Engineer: A phenylalanine at the end of a helix, flanked by aliphatic side chains, marks this site on a nitroreductase domain-containing protein from Actinomycetota.

The target sequence is: MSVHHKPASTDAKLHELIANRWSPRSFNPEHTLTDSEITSLLEAARWAPSSMNAQPWRFLVGKRGDKNFSALVSTLKDTNTQWSPNSSAIILVAVTAENISKIEIFDAGLAVAALCLQATAMGLHTHQMGGFSKSKVKEVFSLPDNVEPVVLINVGQISDPTNLSQALKERELAPRSRKTLSELTLKGLE

The starting binder, a nanobody, is: QVQLVESGGGLVQPGGSLRLSCAASGFTSSLVIMAWFRQAPGKEREGVSWLNLELGFTTYVDSVKDRFTISRHNANNTVYLQMNMLKPEDTAIYYCAALEEYRPARKPEAYAYWGQGTQVTVSS

Here is the predicted structure of the unmutated complex.
Amino acid sequence: MSVHHKPASTDAKLHELIANRWSPRSFNPEHTLTDSEITSLLEAARWAPSSMNAQPWRFLVGKRGDKNFSALVSTLKDTNTQWSPNSSAIILVAVTAENISKIEIFDAGLAVAALCLQATAMGLHTHQMGGFSKSKVKEVFSLPDNVEPVVLINVGQISDPTNLSQALKERELAPRSRKTLSELTLKGLE
Amino acid sequence: QVQLVESGGGLVQPGGSLRLSCAASGFTSSLVIMAWFRQAPGKEREGVSWLNLELGFTTYVDSVKDRFTISRHNANNTVYLQMNMLKPEDTAIYYCAALEEYRPARKPEAYAYWGQGTQVTVSS
């Protein structure tokens, strides 16, 4: 089966990993991840920078077929239930700190970005989800107040989008777009 | 045969301490959560404390926070509830419960496996 690509449309030179990373929903339900592959993803996240080297990120890995994966799937909202269970793994990214602030969330984003680029380098794909119940995650895993869920990351091998609903298939096949640099740059670039 | 067996209940004065134990045996798959519930006379069974056996996290209802500690034995499937600074309001039958699969676990209806209960009485 051919892997479809959606490279960035850009006026600038980008490293190929940055240009080629995108967020599919069409995962191969027969693909599995090895512990070595999961370790490589987590290592990439582990070497992300953080404020004061606090390393506030915490990861919970569910591989399809295990109890963690089933539990994470149970927390999904709406349309995410239609496609996310086909991924090879779901990784919960949480943060911990004495007092959780925007700084810990920012640092988690750095770790997540590194993980996603590592997956791209390995021929895998990722899709971050905010469409899940954080309160249900905390209840299901009995997480204390100082462990705050941030995002779920699907990881897997991309597949043919024909099994997605029509609406999701249209999103999957649509070209990627971004706001212009002038819209995103408050000052200092002409 | 799946069993949860509580022990350690008794009569204690206000401000005293008790340590409850729950020994789990006969399970064919790994437990994910073990929990303590309690039922006071005339009241519904309510959650007290939860231990995620895979992750090591613990949680508590507000009324027992900082007074009760849930923990586990390193060598076997035994969970403890250390109860300090006991109050008459803590008087209840205490039950151990367990889950083999993750689900919302704060309510008694989530649990298929229960111990027989152990009585804790706090009175002057």

How do they meet, with numbering sequential along each chain rather than by an antibody scheme?

Analyst: All the structures and binding effects here are computed predictions, not measurements. That phenylalanine is target Phe141. The nanobody's CDR2 lies against it and the following loop, CDR1 reaches target Lys67, and CDR3 spans the helices carrying both residues.

Engineer: What does the nanobody substitution p.Arg106Ile do in CDR3?

Analyst: The modelled interface deteriorates sharply. Arg106 rests against target Glu139, whereas the mutant has no reliable predicted placement. A short, branched hydrocarbon probably lacks the reach and positive charge that suit this acidic neighbour.

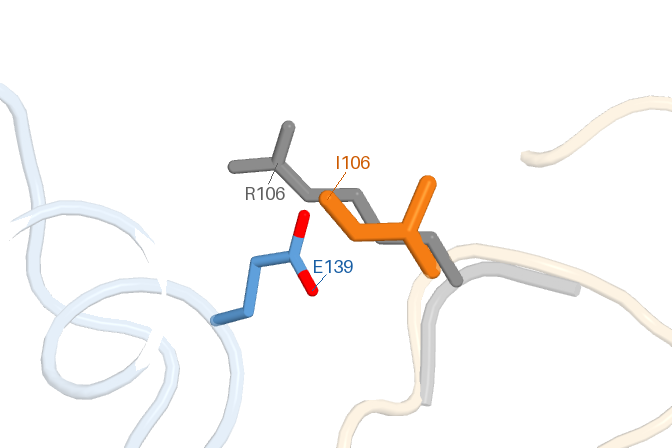
The substitution p.Arg106Ile beside target Glu139, with the old side chain gray, the new one orange and target residues blue. Each close-up shows one of several predicted models, with close polar atoms joined by dashes; some don't hold up in repeat predictions, and the text doesn't count them.

Engineer: How about p.Ser30Gly in CDR1 with p.Leu55Asn in CDR2?

Analyst: The modelled interface deteriorates badly, leaving the pose uncertain. Originally, Ser30 hydrogen-bonds through its backbone to target Lys67, and Leu55 covers target Leu60 and Phe141. Polar asparagine may suit that oily patch poorly, and glycine may loosen CDR1, but this pair cannot separate the effects.

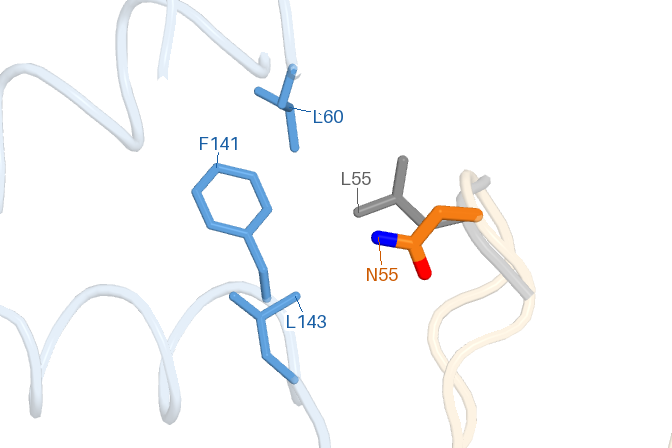
The substitution p.Leu55Asn, overlaid on the earlier pose, near target Leu60, Phe141 and Leu143.

Engineer: And p.Tyr102His in CDR3?

Analyst: It causes a large deterioration in the modelled interface. Tyr102 lies across target Ala71, Val140 and Phe141, bridging the helices. Histidine yields no convincing arrangement, perhaps because its smaller, more polar ring covers that surface poorly.

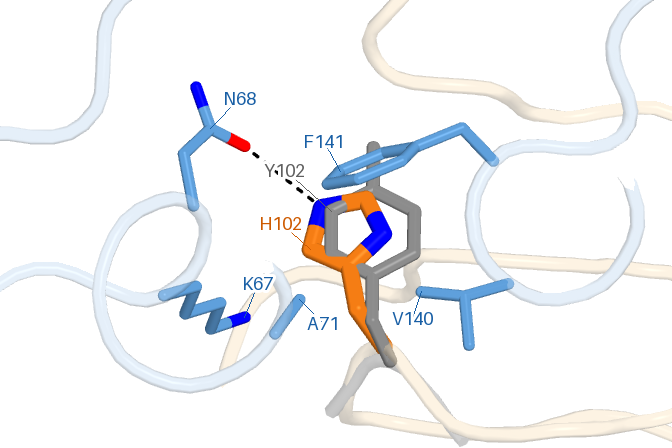
The substitution p.Tyr102His among target Lys67, Ala71, Val140 and Phe141.

Engineer: What follows from p.Phe57Asp in CDR2?

Analyst: The modelled interface deteriorates severely. Phe57 sits on target Leu143, Pro144 and Val147, and the mutant cannot be placed with confidence. Stripping water from a carboxylate against this nonpolar patch is probably costly.

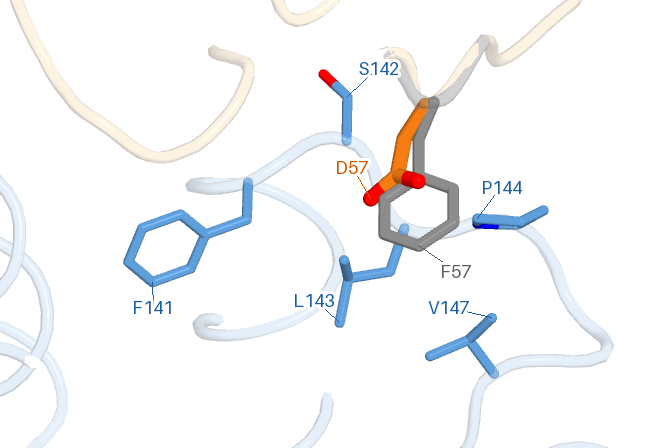
The substitution p.Phe57Asp, overlaid on the earlier pose, near target Leu143, Pro144 and Val147.

Engineer: What about p.Ser29Asp in CDR1 together with p.Tyr102Arg?

Analyst: The modelled interface deteriorates greatly, with no dependable pose. Ser29 only grazes target Lys67, while Tyr102 covers hydrophobic surface. Exchanging that ring for a flexible, charged chain is the likelier cause, though neither substitution is isolated.

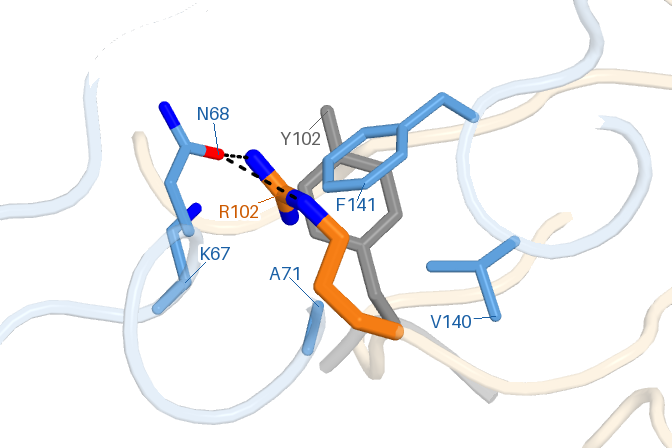
The substitution p.Tyr102Arg among target Lys67, Ala71, Val140 and Phe141.

Engineer: How does p.Glu100Asp fare in CDR3?

Analyst: The modelled interface improves, and this mutant becomes the running best. Both residues make a backbone hydrogen bond to target Lys67, so the contacts don't explain the gain. The shorter side chain might hold its negative charge near the lysine with less freedom to move.

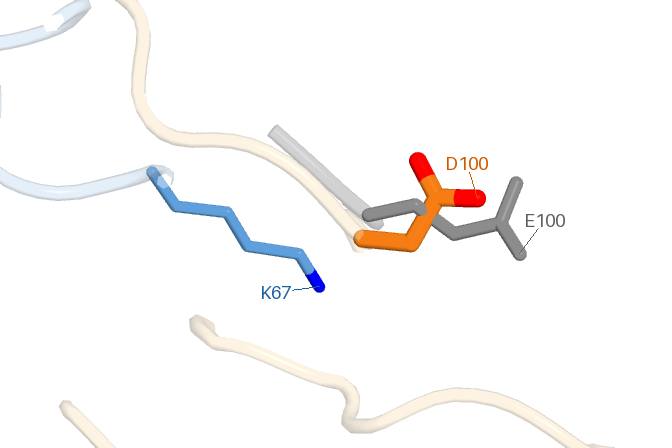
The substitution p.Glu100Asp beside target Lys67.

Engineer: With Asp100 carried forward, what does p.Asn52Arg do in CDR2?

Analyst: The modelled interface deteriorates steeply. Asn52 hydrogen-bonds to the backbone of target Phe141, while arginine leaves the placement unresolved. A bond to the main chain demands precise spacing, which the much longer arginine probably overshoots.

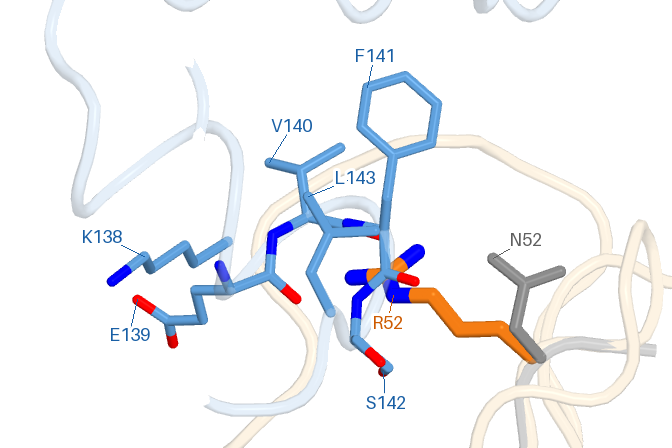
The substitution p.Asn52Arg, overlaid on the earlier pose, near target Val140, Phe141 and Ser142.

Engineer: And p.Phe57Val combined with p.Asp100Asn?

Analyst: Together they make the modelled interface deteriorate heavily, and no trustworthy pose emerges. Valine is hydrophobic but may be too small to replace the ring on target Leu143, Pro144 and Val147. Asparagine could keep the backbone bond to target Lys67, but loses the complementary charge. Either or both could be responsible.

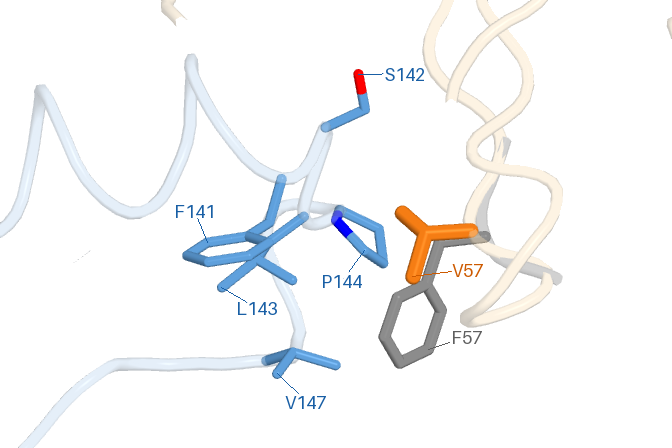
The substitution p.Phe57Val, overlaid on the earlier pose, near target Leu143, Pro144 and Val147.

Engineer: What happens with p.Ala105Val in CDR3?

Analyst: The modelled interface improves greatly, giving a new running best. Valine keeps alanine's backbone hydrogen bond to target Glu139 and adds packing against that residue. Elsewhere, binder Thr59 gains a hydrogen bond to target Ser142, and binder Glu101 settles against target Lys67.

In exchange, binder Pro104 leaves target Lys136 and Val140, and binder Arg106 leaves target Glu139. The modest extra bulk seems to reseat the loops more favourably.

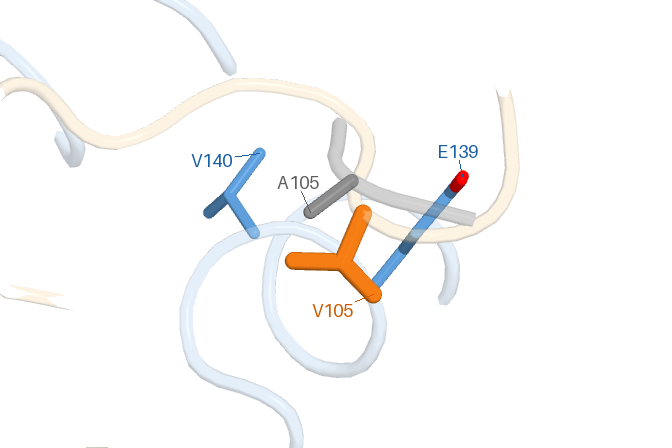
The substitution p.Ala105Val beside target Glu139 and Val140.

Engineer: Keeping Asp100 and Val105, what about p.Glu101Thr?

Analyst: A large deterioration of the modelled interface follows. Glu101 in CDR3 lies along target Lys67, but the threonine mutant has no credible placement. Glutamate's length and negative charge both plausibly suit the lysine, and threonine offers neither.

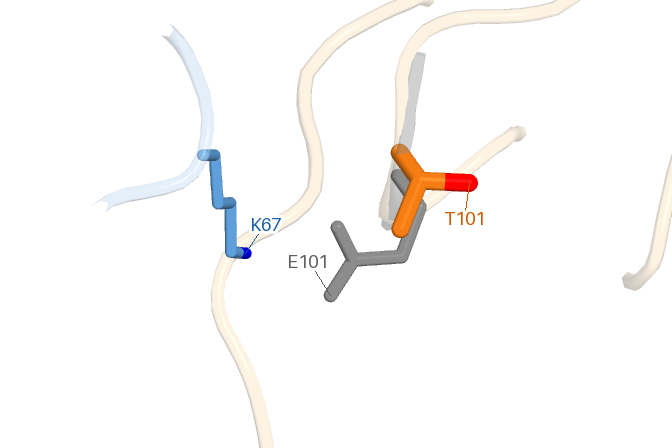
The substitution p.Glu101Thr, overlaid on the earlier pose, beside target Lys67.

Engineer: How does p.Val105Phe compare?

Analyst: The modelled interface deteriorates drastically. Valine's packing and backbone bond to target Glu139 give way to an uncertain pose. Since valine outperforms both alanine and phenylalanine, there appears to be room for a small branched group but not a bulky ring.

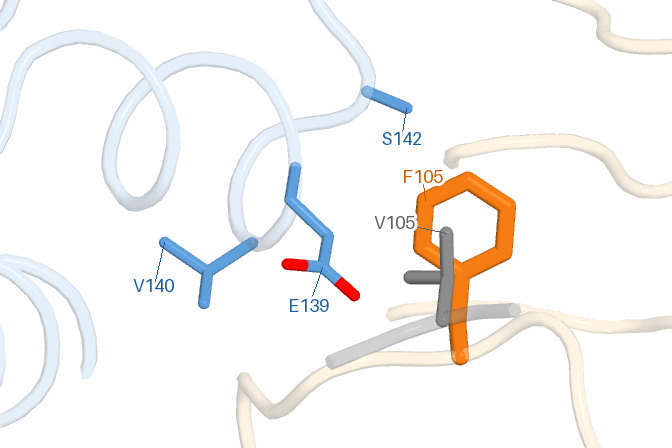
The substitution p.Val105Phe near target Glu139, Val140 and Ser142.

Engineer: What do p.Glu54Pro and p.Phe57Tyr do together in CDR2?

Analyst: They improve the modelled interface, and both join the running best. Glu54 only brushes target Asn68, and proline makes no lasting target contact. Tyr57 keeps the ring on target Leu143, Pro144 and Val147, while binder Leu55 loses touch with target Phe141. Proline may stiffen the loop, or tyrosine's hydroxyl may suit a partly exposed edge, but the contacts neither explain the gain nor assign it to one substitution.

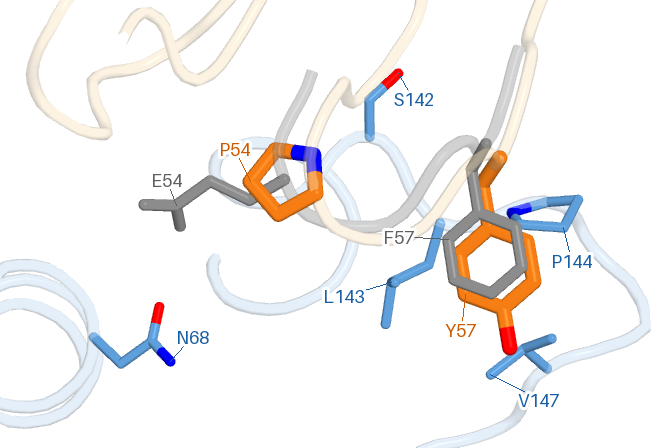
The substitutions p.Phe57Tyr and p.Glu54Pro with target Asn68, Leu143, Pro144 and Val147.

Engineer: And p.Arg103Lys in CDR3?

Analyst: The modelled interface is essentially unchanged, so the running best keeps arginine. Arg103 skims target Glu139 and Val140, and lysine skims only the latter. Preserving the charge at such a peripheral position probably disturbs little.

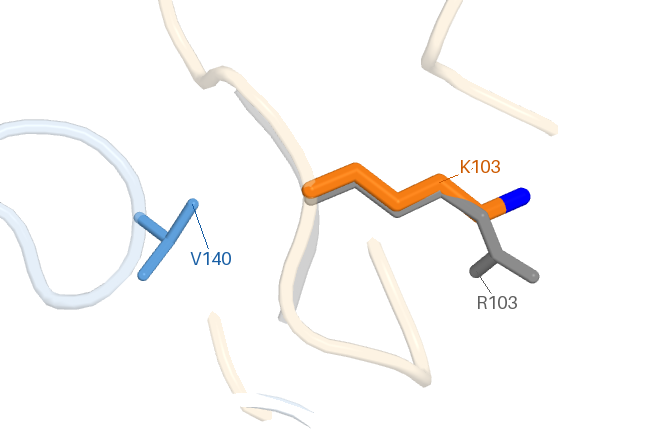
The substitution p.Arg103Lys beside target Val140.

Engineer: What about p.Ser30Gly paired with p.Thr58Ala in CDR2?

Analyst: The modelled interface holds about level, and neither is carried forward. Gly30 retains the backbone bond to target Lys67, which needs no side chain. Ala58, like threonine, scarcely reaches target Pro144. A salt bridge appears between binder Lys65 and target Asp145 without evident net benefit.

Glycine's tolerance here suggests that p.Leu55Asn is the harmful member of the earlier pair, although the backgrounds differ.

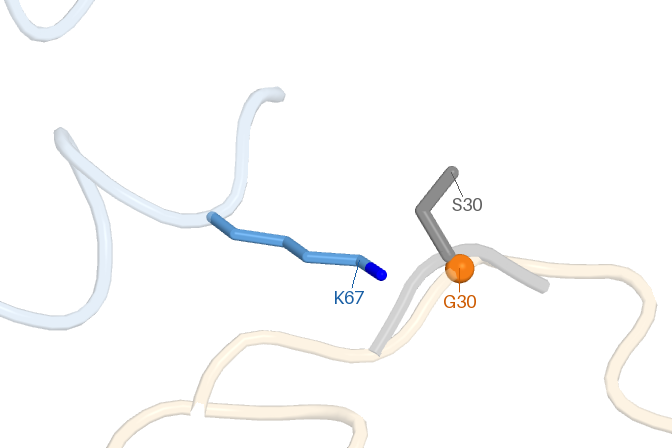
The substitution p.Ser30Gly beside target Lys67.

Engineer: How does p.Tyr102Val fare?

Analyst: The modelled interface deteriorates sharply. In the running best, Tyr102 touches target Lys67 as well as Ala71, Val140 and Phe141. Valine gives no reliable arrangement, suggesting that hydrophobicity without the ring's breadth and reach is insufficient.

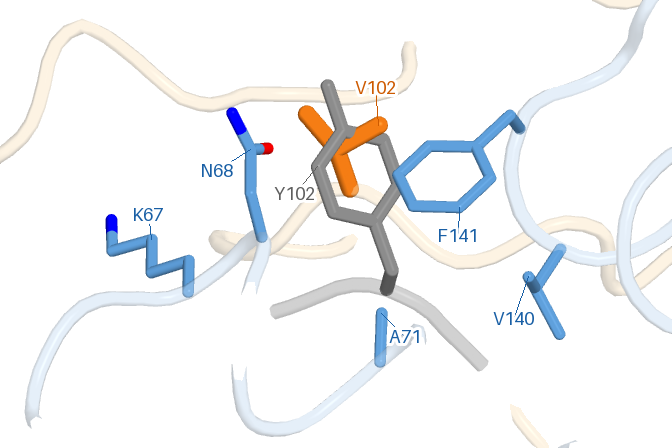
The substitution p.Tyr102Val, overlaid on the earlier pose, among target Lys67, Ala71, Val140 and Phe141.

Engineer: Which design is best overall?

Analyst: The one carrying p.Glu54Pro, p.Phe57Tyr, p.Glu100Asp and p.Ala105Val. Its modelled interface is confidently predicted and greatly improved over the start.

Its sequence is: QVQLVESGGGLVQPGGSLRLSCAASGFTSSLVIMAWFRQAPGKEREGVSWLNLPLGYTTYVDSVKDRFTISRHNANNTVYLQMNMLKPEDTAIYYCAALDEYRPVRKPEAYAYWGQGTQVTVSS

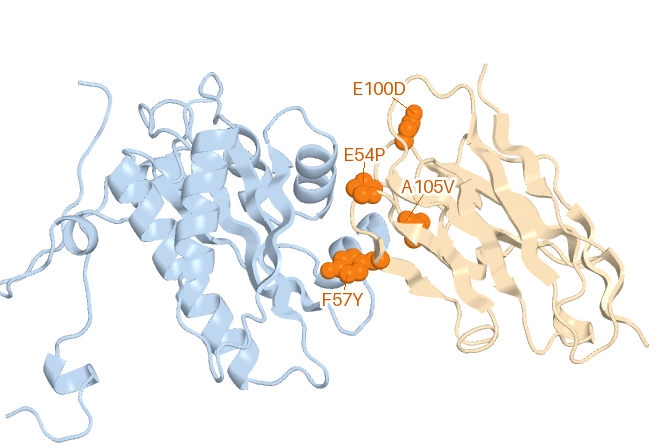
The whole final complex, with the target pale blue, the binder pale orange and side chains differing from the start as orange spheres.

Engineer: What does this target want from a binder?

Analyst: The predictions favor broad aromatic rings on its hydrophobic patches: binder Tyr102 over target Ala71, Val140 and Phe141, and tyrosine or phenylalanine at binder position 57 over target Leu143, Pro144 and Val147. Binder Leu55, against target Leu60, is probably best kept nonpolar.

Around these, they favor acidic binder Asp100 and Glu101 beside target Lys67, compact binder Val105 against target Glu139, and short polar binder Asn52 and Thr59 bonding to the target's Phe141 backbone and Ser142, respectively. Binder Pro54 is supported only alongside Tyr57, while binder positions 30, 58 and 103 appear more tolerant.

In the binder, the predictions argue against smaller or charged replacements for either ring, a long side chain at 52, a bulky ring at 105 and threonine at 101. Isoleucine at 106 is also disfavored, at least in the starting design.